# Computed effects of mutations in a nanobody against a DUF1735 domain-containing protein from Hymenobacter

The target is a DUF1735 domain-containing protein from Hymenobacter.

Target sequence: MTMFRTLKIGITTALAATAGLLTSCLQAPDYPTAPQINFKELKVDRYNFGIGYTPVDSVRLTIDFTDGDGDLGLSITGDQEAPYNPTKPDGTYNRTTHNYFITPYKRTNPNSPFEAVATSSTGEYNSRFPPLFSADAKPGPLKGTLTLTTPFFLGTPFRPGDEVRFEVTIMDRALNESNKITTSSYIVEKP

Starting binder, a nanobody (VHH): QVKLEESGGGSVQTGGSLRLTCAASGRTLGPYAVGWFRQAPGKEREFVSGISWDGSYTGYADSVKGRFTISRDNAKNTVDLQMNSLKPEDTAIYYCAARPFGPLSAYEPFYQYWGQGTQVTVSS

Every structure and every binding effect described here is computed, not measured in an experiment. Residues are numbered sequentially along each chain as shown.

## 1. Y57F

The Y57F mutant, changed in CDR2 of the binder, leaves predicted binding essentially unchanged, and the starting design stays the reference. Y57 packs against I76 of the target, and F57 does the same. The two side chains differ only by a hydroxyl group, so the likely reading is that the ring's nonpolar surface matters here and the hydroxyl adds little.

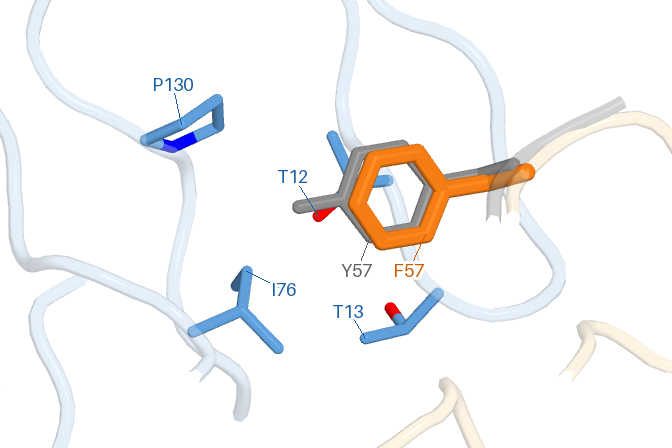
Close-up of Y57F with the old side chain in gray, the new one in orange and target residues, including I76 and P130, in blue. Dashes in these pictures mark polar contacts in a single prediction; the description keeps to bonds found in a majority of the models.

## 2. W53A + Y107W

The mutant joining W53A in CDR2 to Y107W in CDR3 comes out far behind in the prediction, so neither mutation is kept. In the best design so far, W53 packs on target residues Y47, S58, T149 and P151, while Y107 packs on P86, Y93 and H98. The model places neither replacement reliably. Alanine is too small to replace tryptophan's broad surface, which probably contributes to the loss, but the pair does not show how much each mutation costs.

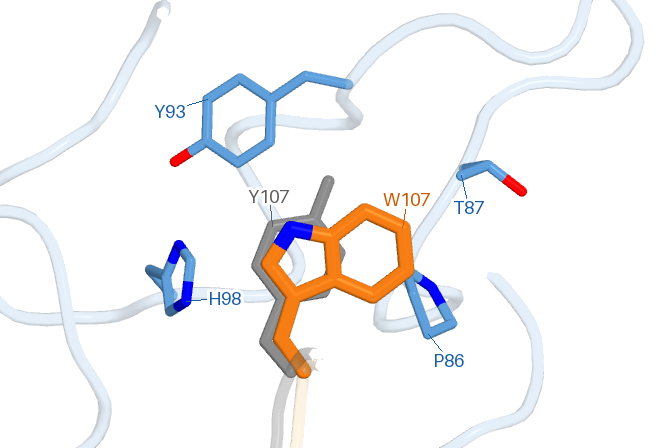
Close-up of Y107W beside target residues P86, T87, Y93 and H98.

## 3. A106G

A106G, in CDR3, is predicted to be harmful, and A106 stays. The alanine makes only slight contact with I76 of the target, and the position of G106 is uncertain in the model. Such a small contact does not readily explain the drop. Glycine makes a backbone more flexible, so a less settled loop is one possible cause.

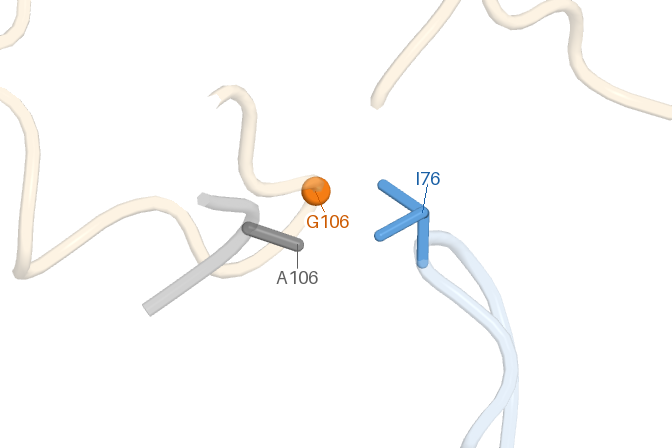
Close-up of A106G near target residue I76.

## 4. Y32W

Predicted binding is reduced for the Y32W mutant, and the best design so far keeps its CDR1 tyrosine. Y32 packs on F153 of the target, one aromatic ring against another. Tryptophan is also aromatic but larger, and the model gives it no dependable placement. The extra bulk may fit poorly beside F153.

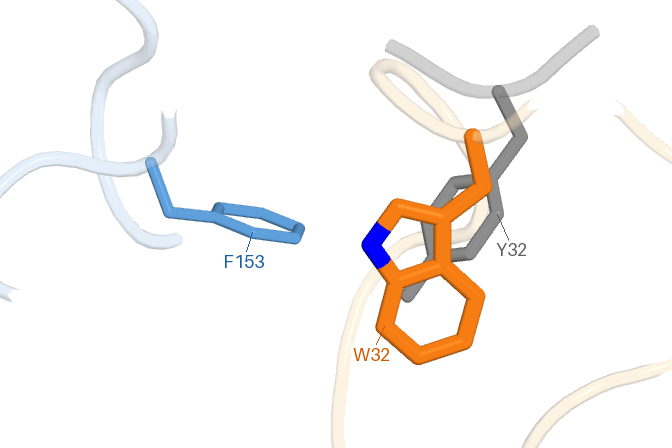
Close-up of Y32W beside target residue F153.

## 5. R27S + S105R

The mutant carrying R27S in CDR1 and S105R in CDR3 comes out behind in the prediction and is set aside. Before the change, R27 lightly touches target residues Y53, T54 and F153, and S105 lightly touches H98. Neither new side chain is positioned with confidence. S105R brings a large positive charge to a spot that held a small polar residue, which may be unfavorable, but the contacts do not say which mutation is responsible.

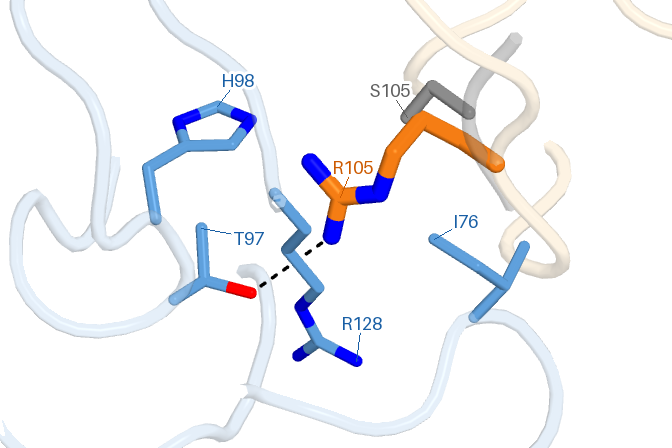
Close-up of S105R near target residues I76, T97, H98 and R128.

## 6. R27H

R27H, at the same CDR1 position, is predicted to be helpful, and H27 is carried forward. The arginine only grazes Y53, T54 and F153, whereas the histidine packs on F153. Histidine has an aromatic ring, and that probably suits a phenylalanine neighbor better than arginine's long charged chain does.

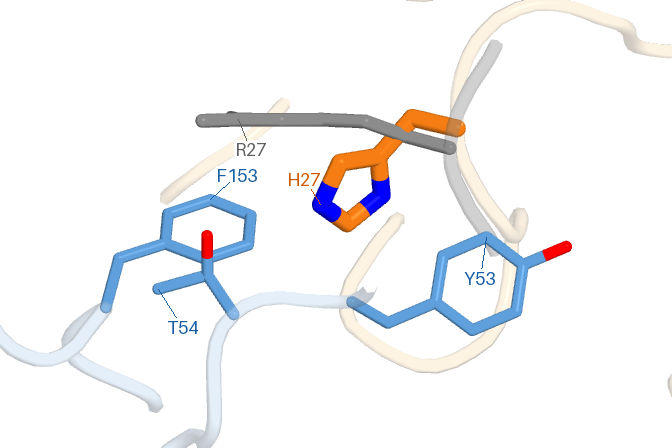
Close-up of R27H near target residues Y53, T54 and F153.

## 7. P31M + F110E

The mutant with P31M in CDR1 and F110E in CDR3 is predicted to bind much more weakly, and both original residues remain. P31 packs on target residues F49, V56 and F153, and F110 packs on Y93, H98 and G123. Neither M31 nor E110 has a trustworthy modelled position. F110E swaps a nonpolar ring for a negative charge, a plausible source of harm, though P31M could also contribute and the two are not separated.

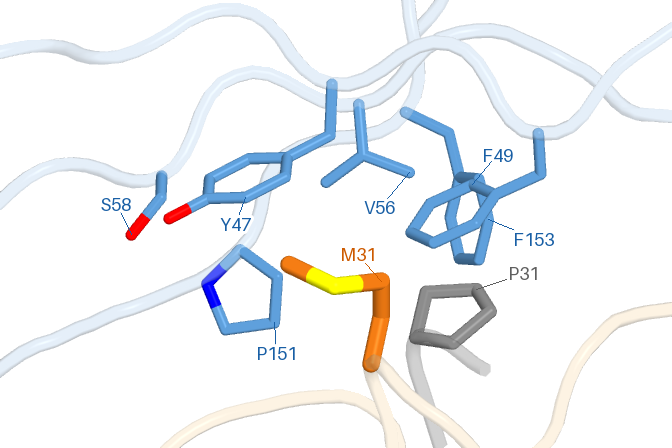
Close-up of P31M near target residues Y47, F49, V56, S58, P151 and F153.

## 8. P103H

With P103H, in CDR3, predicted binding is greatly improved, and H103 joins H27 in the best design so far. P103 packs on S127 of the target. H103 keeps that contact, adds packing on L148 and forms a hydrogen bond to T150. Elsewhere, W53 gains a hydrogen bond to the backbone of T149, F101 packs on F152, and P31 exchanges F49 for P151, while Y107 loses H98. A side chain that can both pack and hydrogen-bond seems well matched to this mixed patch of the target.

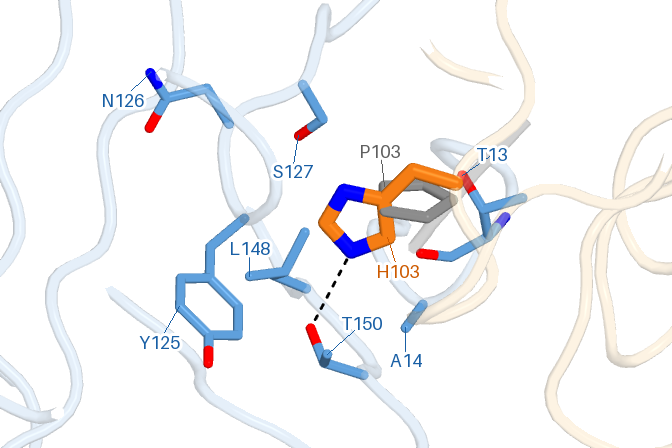
Close-up of P103H near target residues including S127, L148 and T150.

## 9. Y32S

The Y32S mutant falls far behind in the prediction, and Y32 is retained. Whereas the tyrosine packs on F153 of the target, S32 makes only glancing contact. Two CDR3 contacts also disappear: F101 with E124 and Y107 with T87. Serine has no ring to cover F153, which likely accounts for part of the loss. Since the larger tryptophan also does worse here, tyrosine's intermediate size appears to suit the site.

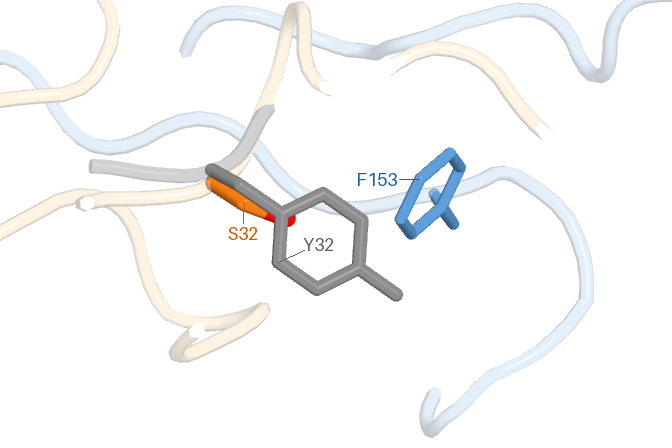
Close-up of Y32S beside target residue F153.

## 10. G30F + Y107F

The mutant pairing G30F in CDR1 with Y107F in CDR3 comes out ahead in the prediction, and both mutations are carried forward. G30 makes slight contact with F49 of the target; F30 packs on Y47, F49 and V56. At position 107, tyrosine packs on P86 and T87, while phenylalanine packs on Q80, P86 and R128. The binder also shifts in its modelled pose, and F110 gains packing on P86. The new aromatic surface at position 30 may well help, but the gain belongs to the pair.

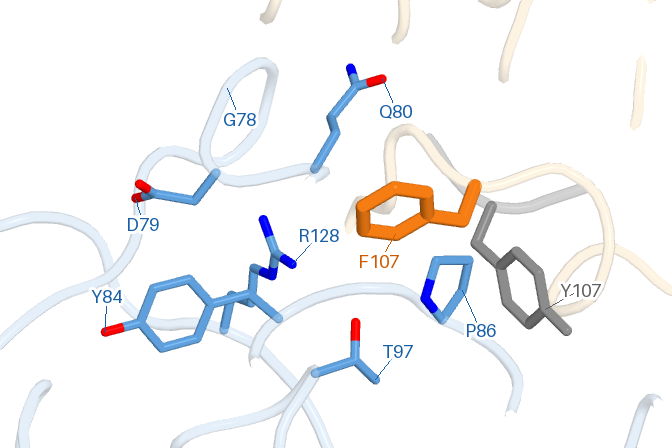
Close-up of Y107F near target residues including Q80, P86 and R128.

## 11. G59Y

G59Y, in CDR2, is predicted to be strongly harmful, so G59 stays. The glycine lightly touches T77 of the target, and Y59 packs on both I76 and T77. Yet L104, in CDR3, loses its packing on I76. The added contact evidently does not pay for itself; a plausible reason is that the bulky tyrosine crowds a place that suits a residue with no side chain.

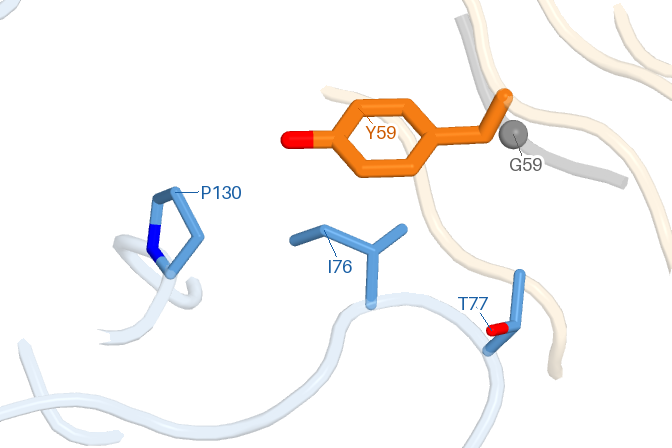
Close-up of G59Y near target residues I76, T77 and P130.

## 12. L104H

Predicted binding drops sharply in the L104H mutant, and the CDR3 leucine is kept. L104 packs on I76 of the target, one nonpolar side chain against another. H104 cannot be placed with confidence. Histidine is more polar than leucine, so it is probably a poorer partner for I76.

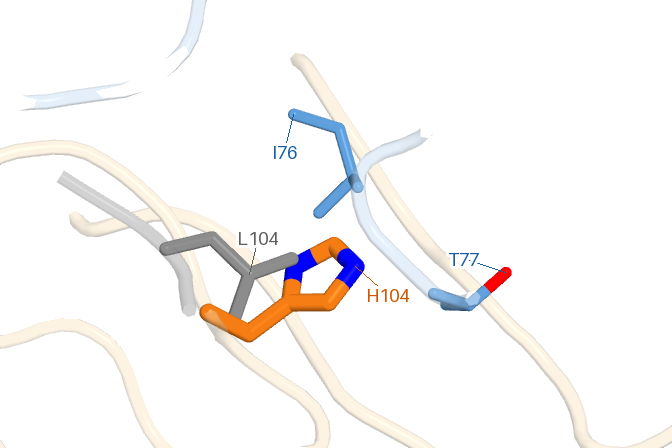
Close-up of L104H near target residues I76 and T77.

## 13. F30L + R99K

The mutant combining F30L in CDR1 with R99K in CDR3 is predicted to be harmful, and neither mutation is adopted. F30 packs on Y47, F49 and V56 of the target; L30 keeps the first two but loses V56. R99 hydrogen-bonds to the backbone of N126, whereas K99 merely brushes E124. The pose also moves: F107 trades Q80 and R128 for T92 and Y93, F110 loses P86, and the backbone of Y60 gains a hydrogen bond to T77. Smaller nonpolar surface at 30 and the lost hydrogen bond at 99 are both possible causes, and they cannot be told apart.

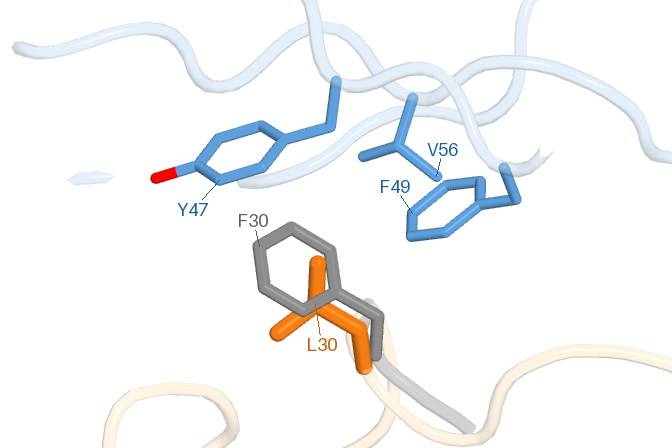
Close-up of F30L near target residues Y47, F49 and V56.

## 14. P100R

P100R, in CDR3, is predicted to be helpful, and R100 enters the best design so far. P100 has only a marginal contact with E124 of the target. R100 forms a salt bridge with E124 and a hydrogen bond to S120. The likely reason is charge: a positive side chain now meets a negative one.

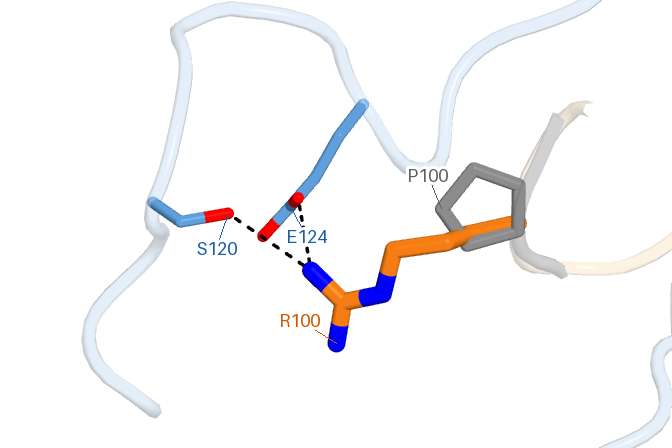
Close-up of P100R near target residues S120 and E124.

## 15. R99Y + G102Q

The mutant with R99Y and G102Q, both in CDR3, comes out far behind in the prediction, leaving the best design so far as it was. R99 hydrogen-bonds to the backbone of N126, and G102 lightly touches P151 of the target. The model is unsure of both replacements. Tyrosine lacks arginine's positive charge and glutamine is much bulkier than glycine, so either mutation could hurt, and their shares are unknown.

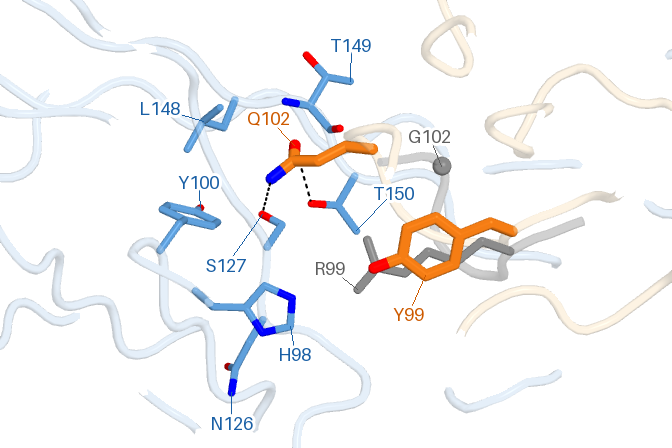
Close-up of G102Q and R99Y near target residues including N126, T150 and P151.

## 16. Y57L

Y57L, in CDR2, is predicted to be harmless, with no meaningful gain, so Y57 stays. Both the tyrosine and the leucine pack on I76 of the target. As phenylalanine is also tolerated here, nonpolar contact appears to be enough, with no clear need for a ring or a hydroxyl.

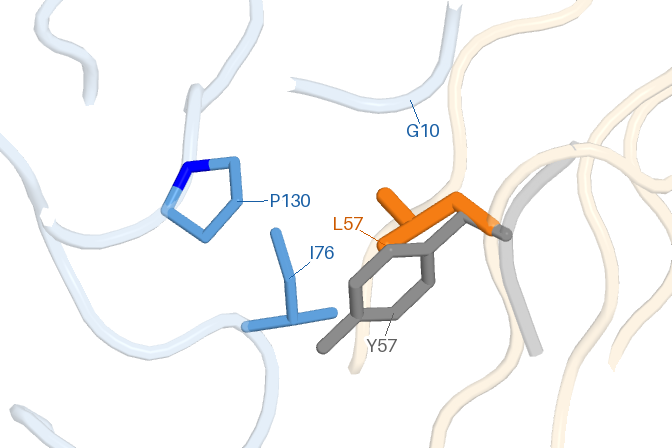
Close-up of Y57L near target residues G10, I76 and P130.

## 17. G102P

For the G102P mutant, in CDR3, predicted binding is greatly reduced, and G102 is retained. Glycine barely meets P151 of the target, while P102 packs on T150 and P151. That gain comes with a shifted pose and three losses: F101 no longer packs on F152, H103 loses its hydrogen bond to T150, and F107 loses R128. Proline is more rigid than glycine, which may disturb how the loop sits.

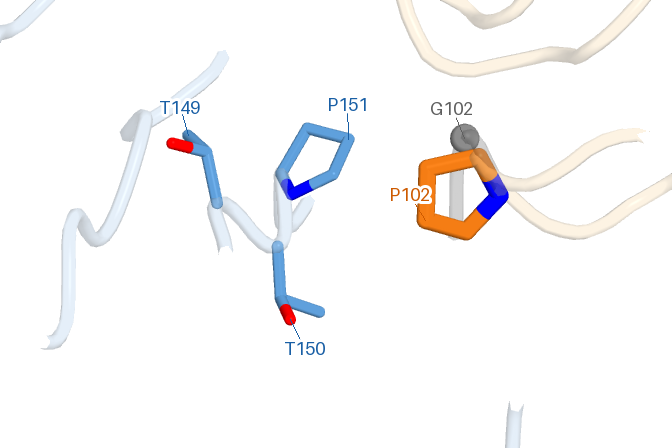
Close-up of G102P near target residues T149, T150 and P151.

## The best design overall

The best design carries R27H, G30F, P100R, P103H and Y107F, and its predicted binding is far better than that of the starting binder.

Final sequence: QVKLEESGGGSVQTGGSLRLTCAASGHTLFPYAVGWFRQAPGKEREFVSGISWDGSYTGYADSVKGRFTISRDNAKNTVDLQMNSLKPEDTAIYYCAARRFGHLSAFEPFYQYWGQGTQVTVSS

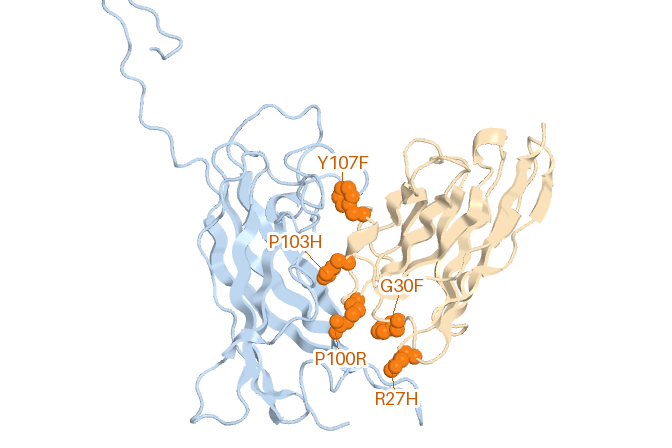
The whole final complex, with the target in pale blue, the binder in pale orange and the side chains that differ from the start as orange spheres.

## What this target wants from a binder

The predictions favor aromatic side chains in CDR1 against the target's nonpolar patch around F49, V56 and F153. Histidine suits position 27 and tyrosine position 32, where both a larger and a smaller residue do worse. Phenylalanine at 30 looks favorable, though it was only tested alongside other mutations.

In CDR3, H103 combines packing on S127 and L148 with a hydrogen bond to T150, and R100 pairs its positive charge with E124. R99, bonded to the backbone of N126, is probably worth keeping, but its replacements were never tested alone. The same caution applies to W53, P31, F110 and F107, which all cover target surface in the final model.

Around I76, L104 should stay nonpolar, while position 57 accepts tyrosine, phenylalanine or leucine. The predictions advise against bulk at G59, proline at G102 and glycine at A106. G59Y and G102P also carry a broader lesson: a mutation can add contacts where it sits and still weaken predicted binding if contacts elsewhere are lost.